A phenylalanine on a helix of the target stood out at this site, beside a hydrophobic patch bordered by loops and charged side chains. The target was the STAS domain of probable sulfate transporter 3.5 from Arabidopsis thaliana, and the binder was a 93-residue minibinder. All structures and binding effects described here were computed, and none was measured.

Target sequence: QYPASEEMLGYIILQLGSPVFFANSTYVRERILRWIRDEPEAIEFLLLDLSGVSTIDMTGMETLLEIQRILGSKNIKMVIINPRFEVLEKMMLSHFVEKIGKEYMFLSIDDAVQAC

Starting binder: SNYVFRAGGLRLPNAGKRDTPANRALIRAARRAARTDSADDLLRAALFAVIIYLAGDPLDRDDVRELIEFVRRKLRGRSPDADAFVERLFALV

In the starting model, the binder's helix 2 supplied most of the interface. Its Leu43, Arg44 and Leu47 gathered around that phenylalanine, target Phe85. Binder Ile51 lay against target Leu88, Met92 and Val97, while binder Phe48 rested on the target loop carrying Met105 and Leu107. The binder had a Phe85 of its own, in helix 4. All edits below were in the binder, with the starting design as the first lead.

Round 1 made p.Ala45Ser in helix 2, and predicted binding stayed about the same. The alanine had only grazed target Leu107, so there was little contact to lose, although the serine variant could not be placed reliably. The edit was not kept.

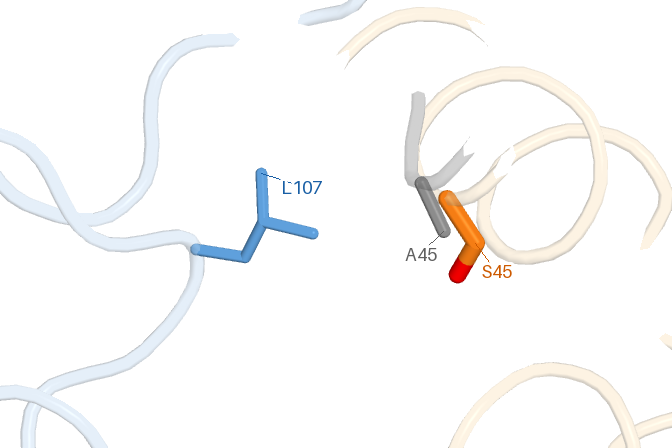
The p.Ala45Ser edit beside target Leu107, with the old side chain in gray, the new one in orange and the target in blue. Dashes in these pictures mark polar contacts in a single prediction; the text goes by what most predictions agree on, which may be fewer bonds.

Round 2, p.Pro21Ser + p.Ala22Glu in helix 1, was predicted to bind worse, with some doubt. Both original residues had brushed target Lys102, and the proline also Glu103. Such light contacts did not explain a loss, and the variant's pose was uncertain. The starting design remained the current lead.

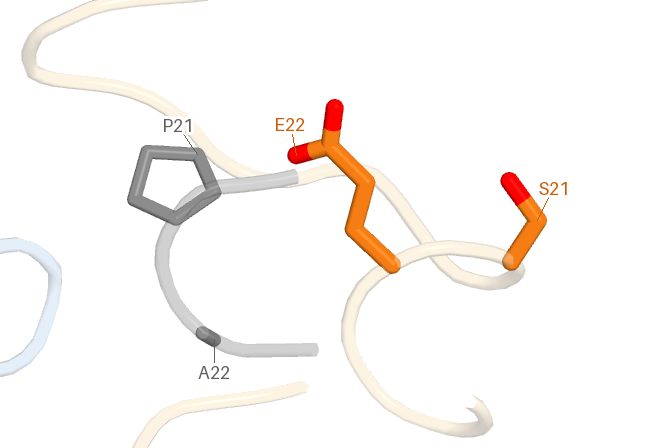
The p.Pro21Ser + p.Ala22Glu edits, with the old binder laid onto the new pose and no target residue near enough to draw.

In round 3, p.Phe48Tyr in helix 2 was predicted to bind worse and was set aside. The phenylalanine had sat against target Met105 and Leu107. Burying a hydroxyl without a partner can be costly, but with no dependable model of the tyrosine complex, that reading was only a guess.

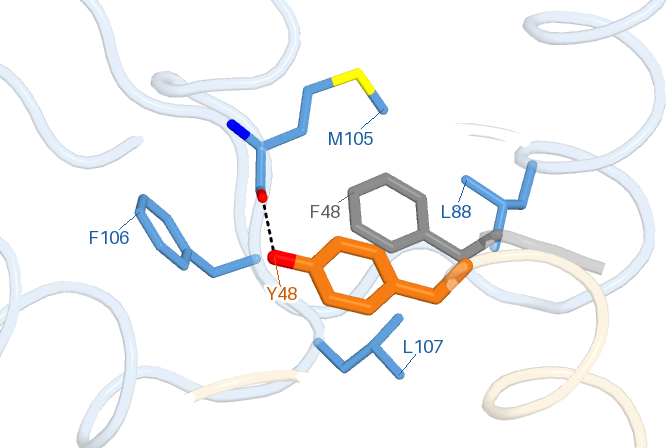
The p.Phe48Tyr edit among target Leu88, Met105, Phe106 and Leu107.

Round 4 brought p.Ala55Gly at the end of helix 2, which was predicted to bind better and became the current lead. Alanine had pressed against target Glu98, whereas glycine merely skimmed target Lys102. Binder Arg44 also lost its contact with target Leu88. Removing the methyl may have let the helix end settle differently, but the contacts gave no clear reason for the gain.

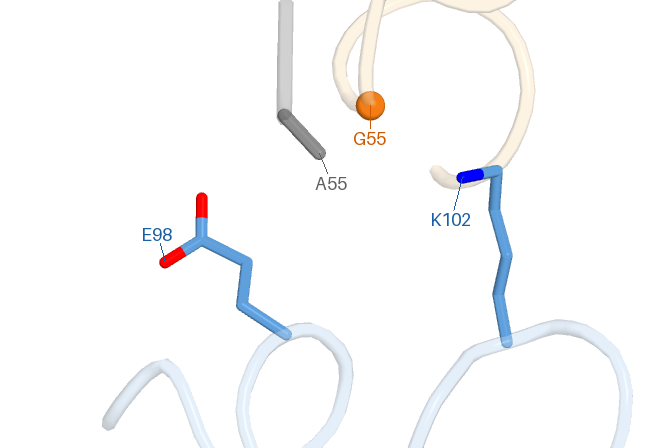
The p.Ala55Gly edit with target Glu98 and Lys102.

Round 5 combined p.Asp40Thr + p.Phe85Asn, in helices 2 and 4, with little change in predicted binding. Threonine gave up the aspartate's contact with target Phe85, while binder position 85, which in the current lead touched target Glu89, now met target Phe85. Helix 1 gained contacts, including a hydrogen bond from Arg28 to target Gln114, but some packing on target Met105 and Leu107 disappeared. Gains and losses may have cancelled, and neither edit was kept.

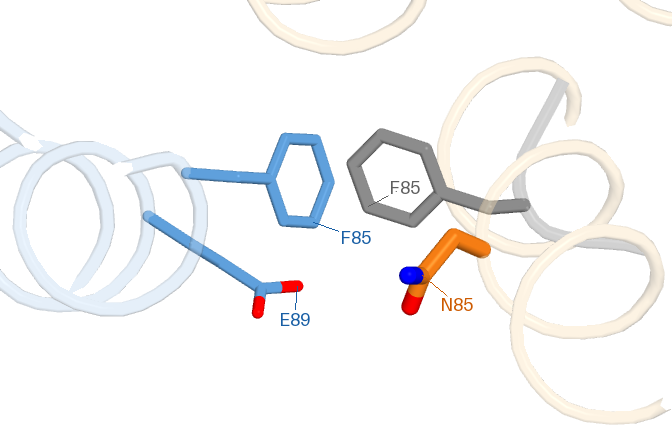
The binder's p.Phe85Asn edit with target Phe85 and Glu89.

With p.Leu43Met + p.Phe48Leu in round 6, the design was predicted to bind far worse. These helix 2 positions had covered target Phe85 and the Met105 and Leu107 pair, respectively, and no trustworthy pose emerged afterward. Reshaping both hydrophobic contacts at once may have spoiled the fit, though the blame could not be divided. Both edits were dropped.

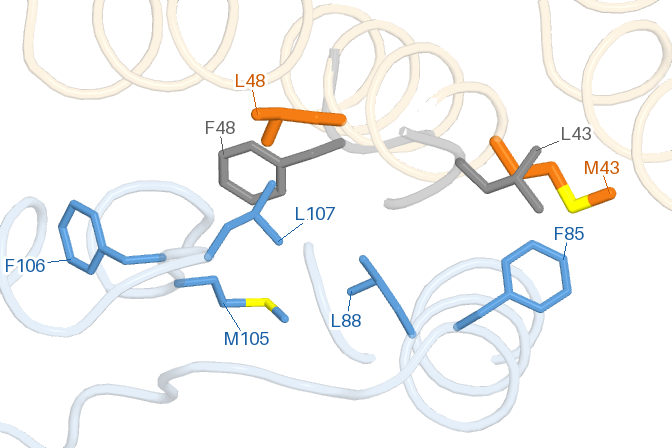
The p.Leu43Met + p.Phe48Leu edits with target Phe85, Leu88, Met105, Phe106 and Leu107.

Round 7 tried p.Asp40Trp + p.Phe48Tyr, which was predicted to bind far worse and was discarded. Binder Asp40 had lain against target Phe85, where a bulky indole might not fit, and the tyrosine had already been unfavorable alone. The new complex was too uncertain to confirm any crowding.

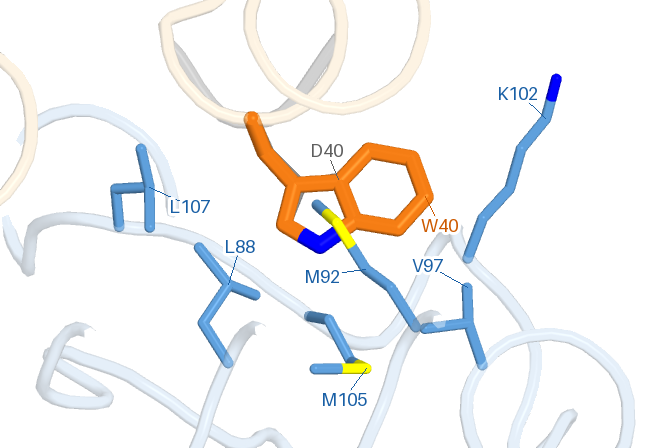
The p.Asp40Trp edit, with the old binder laid onto the new pose and target Leu88, Met92, Val97, Lys102, Met105 and Leu107 drawn.

Round 8 applied p.Phe48Tyr alone to the current lead, and it was predicted to bind worse. Again, no reliable arrangement replaced the phenylalanine's packing against target Met105 and Leu107, so phenylalanine stayed. The milder loss suggested that the tryptophan had added a penalty in round 7.

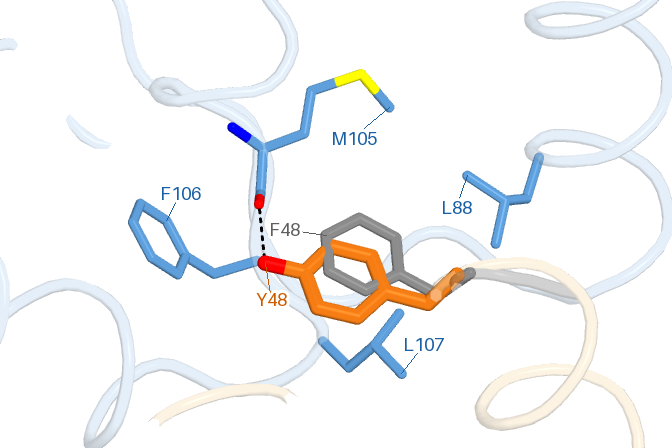
The p.Phe48Tyr edit next to target Leu88, Met105, Phe106 and Leu107.

In round 9, p.Leu47Arg in the middle of helix 2 was predicted to bind far worse and was rejected. Leucine had nestled against target Leu88, Glu89 and Met92. Arginine might in principle have paired with the glutamate, but the variant had no convincing pose. Forcing a long, charged side chain into a largely hydrophobic patch was the likely cost.

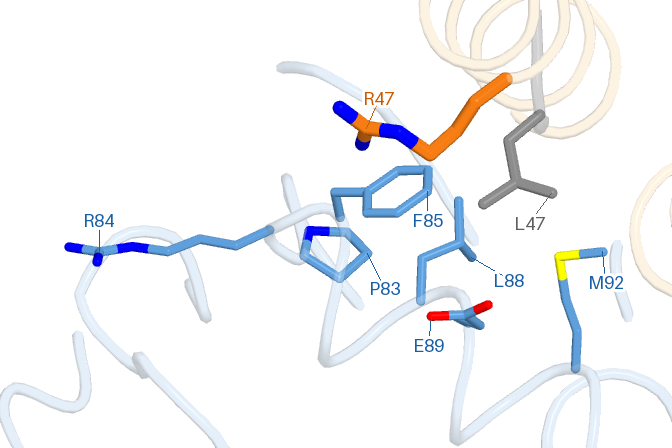
The p.Leu47Arg edit with target Pro83, Arg84, Phe85, Leu88, Glu89 and Met92.

Round 10 paired p.Ala45Ser + p.Ile52Trp in helix 2, and the design was predicted to bind far better. Serine, like alanine, scarcely reached target Leu107. Isoleucine had only brushed target Lys102 in the current lead, whereas tryptophan lay against both Lys102 and Glu103. A broad indole can cover the aliphatic stems of such charged residues, and since the serine had been neutral alone, tryptophan was the likelier contributor. Both edits were carried forward.

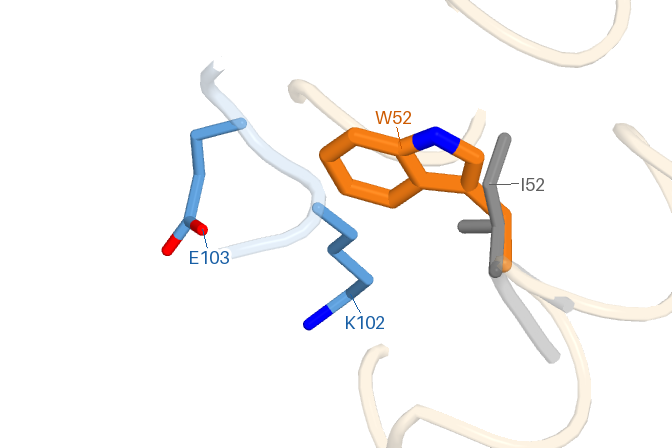
The p.Ile52Trp edit with target Lys102 and Glu103.

Round 11, p.Phe48Tyr + p.Phe85Ala, was predicted to bind slightly better and became the current lead. Binder Tyr48 kept the packing on target Met105 and Leu107, added Phe106 and formed a hydrogen bond to the Met105 backbone. Binder Ala85 touched target Phe85, where the larger ring had met target Glu89. Tyrosine had been unfavorable earlier, so its effect apparently depended on its surroundings. Binder Trp52 or Ala85 may have helped accommodate it, but neither edit in this round could be credited separately.

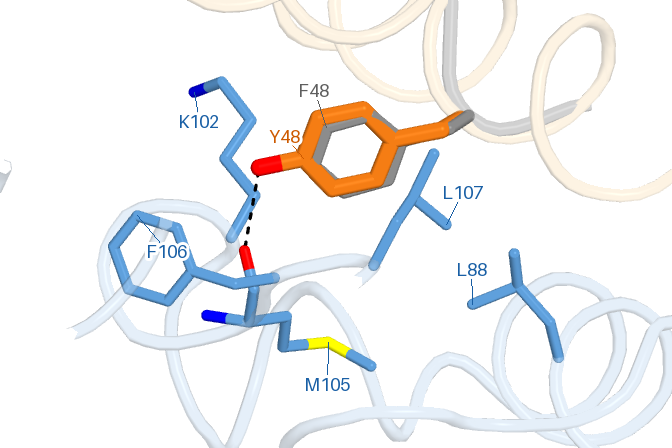
The p.Phe48Tyr edit with target Leu88, Lys102, Met105, Phe106 and Leu107.

Round 12 made p.Arg11Val + p.Tyr48Leu, leaving predicted binding about level and the current lead in place. Binder position 11, in strand 2, had no lasting target contact either way. Leucine held only target Leu107 and lost the tyrosine's hydrogen bond, and binder Arg44 also shed contacts. A new salt bridge from binder Arg32 to target Asp111 may have compensated.

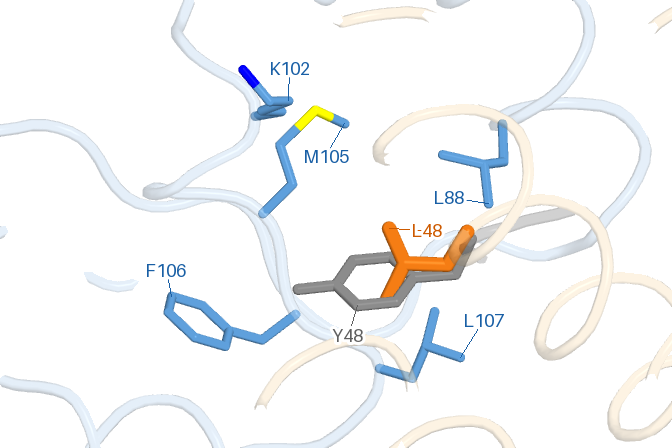
The p.Tyr48Leu edit with target Leu88, Lys102, Met105, Phe106 and Leu107.

In round 13, p.Tyr48Leu + p.Trp52His was predicted to bind about as well as the current lead and was not adopted. Both smaller side chains covered less, with leucine retaining target Leu107 and histidine target Lys102. The binder's arginines rearranged, including Arg28 forming a salt bridge with target Asp111, which perhaps offset the lost packing.

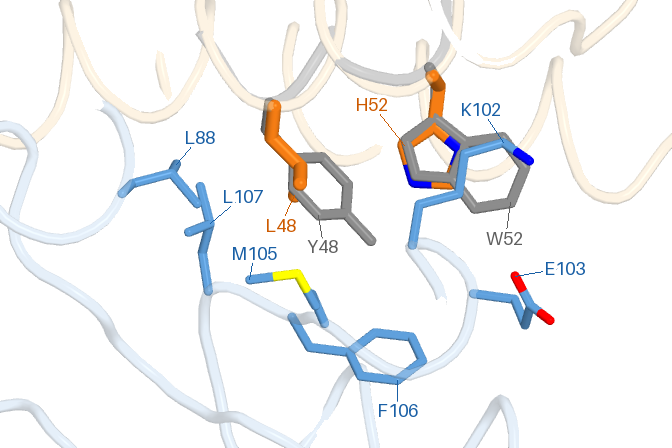
The p.Tyr48Leu + p.Trp52His edits with target Leu88, Lys102, Glu103, Met105, Phe106 and Leu107.

Round 14 introduced p.Arg18Asn + p.Tyr48Gln, with no appreciable change in predicted binding. Binder position 18, in a loop, made no persistent target contact before or after. Glutamine kept only the contact with target Leu107, while binder Arg32 gained bonds to that residue's backbone and to target Asp111. An aromatic ring at binder position 48 thus seemed dispensable in this background. The current lead was unchanged.

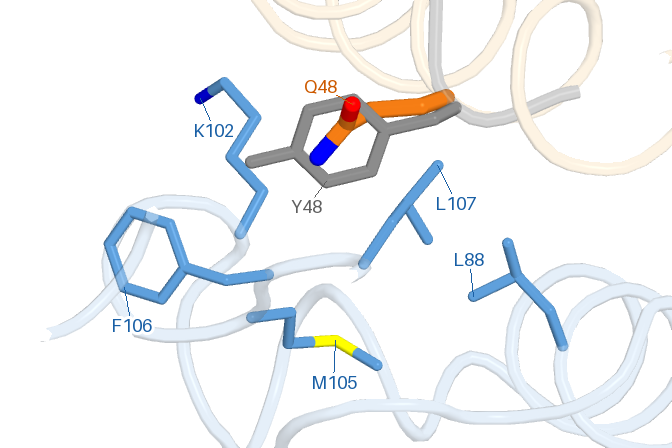
The p.Tyr48Gln edit with target Leu88, Lys102, Met105, Phe106 and Leu107.

For p.Ser45Asp in round 15, predicted binding was much the same, and serine stayed. Aspartate also just grazed target Leu107, while the binder's arginines exchanged some partners. Tolerance of alanine, serine and aspartate suggested that this position was peripheral.

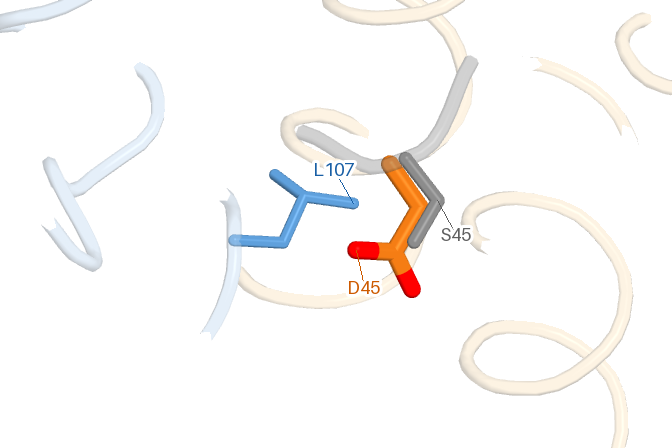
The p.Ser45Asp edit beside target Leu107.

Round 16 tested p.Gly55Asp, which was predicted to bind about equally well and was not retained. Aspartate packed against target Lys102 and formed a salt bridge with it, while binder Arg32 lost its hydrogen bond to target Ser108. Ion pairs at an interface edge often barely repay the cost of shedding water, which may have applied here.

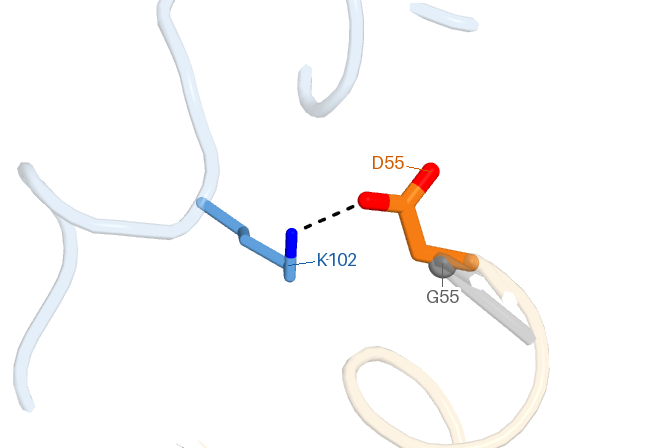
The p.Gly55Asp edit beside target Lys102.

In round 17, p.Trp52Lys left predicted binding essentially unchanged. Lysine lost the contact with target Glu103 but lay along Lys102 and hydrogen-bonded to its backbone. Binder Tyr48 lost some packing, and binder Arg28 and Arg32 gained salt bridges to target Asp111. Polar contacts apparently could stand in for the indole's surface, though tryptophan remained in the current lead.

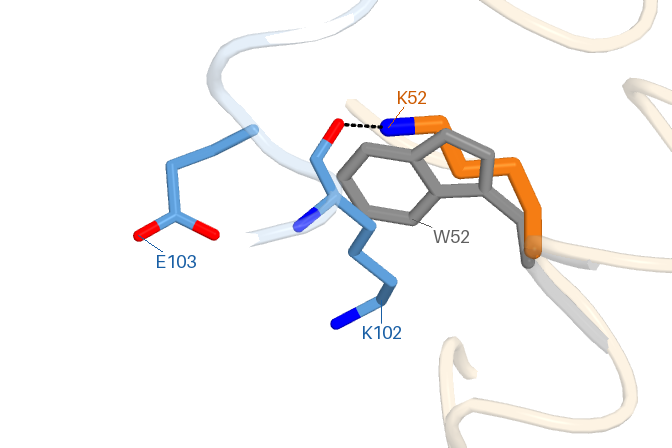
The p.Trp52Lys edit with target Lys102 and Glu103.

Round 18 placed p.Leu89Thr in helix 4, and predicted binding held steady. Both side chains made only glancing contact with target Phe85, so the larger hydrophobic group probably offered little. The edit was not carried forward.

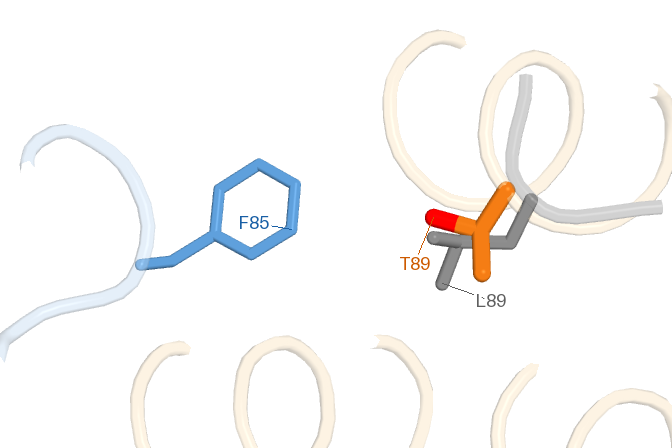
The p.Leu89Thr edit beside target Phe85.

Round 19 joined p.Ile51Phe + p.Gly55Asp, and the pair was predicted to bind worse and was dropped. Phenylalanine met the same target residues as isoleucine: Leu88, Met92 and Val97. Aspartate again paired with target Lys102 but now also sat near the like charge of target Glu98. Because aspartate alone had been neutral, the larger ring was the likely trigger, either fitting poorly or shifting the aspartate toward that repulsion.

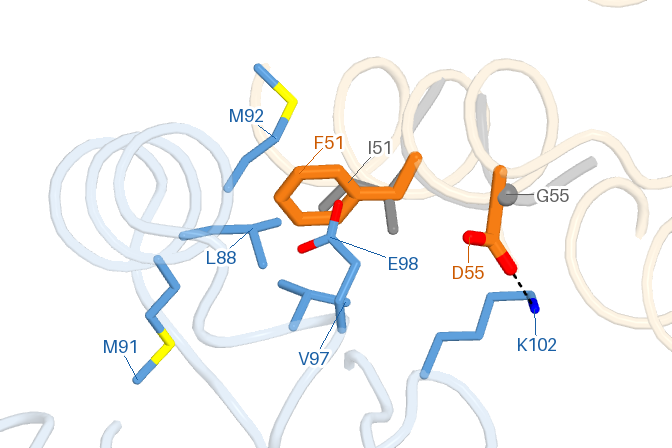
The p.Ile51Phe + p.Gly55Asp edits with target Leu88, Met91, Met92, Val97, Glu98 and Lys102.

The best design overall was the one from round 11, carrying p.Ala45Ser + p.Phe48Tyr + p.Ile52Trp + p.Ala55Gly + p.Phe85Ala. It was predicted to bind far better than the start, and its interface was modelled with confidence.

Final binder: SNYVFRAGGLRLPNAGKRDTPANRALIRAARRAARTDSADDLLRSALYAVIWYLGGDPLDRDDVRELIEFVRRKLRGRSPDADAAVERLFALV

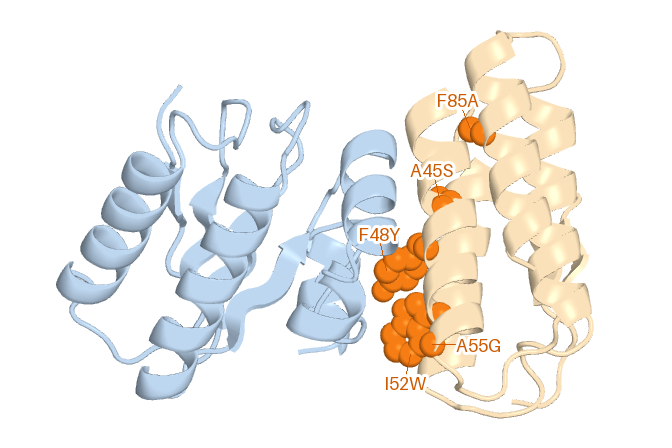
The whole final complex, with the target in pale blue, the binder in pale orange and side chains that differ from the start as orange spheres.

The predictions favored a binder helix presenting aliphatic side chains, Leu43, Leu47 and Ile51, to the target patch of Phe85, Leu88, Met92 and Val97. Around that core, binder Asp40 and Arg44 hydrogen-bonded to the target backbone, and binder Asp57 and Arg88 paired with target Lys102 and Glu89, respectively. At binder position 52, tryptophan against target Lys102 accompanied the largest gain, although lysine and histidine, which also reached that residue, appeared in comparable designs. Glycine was favored over alanine at binder position 55, with aspartate later tolerated. Binder position 48 was sensitive early, when phenylalanine was preferred, but later accepted tyrosine, leucine or glutamine, all touching target Leu107.

The predictions argued against arginine at binder position 47 and, less directly because the edits were paired, against large aromatics at 40 or 51 and against reshaping 43 and 48 together.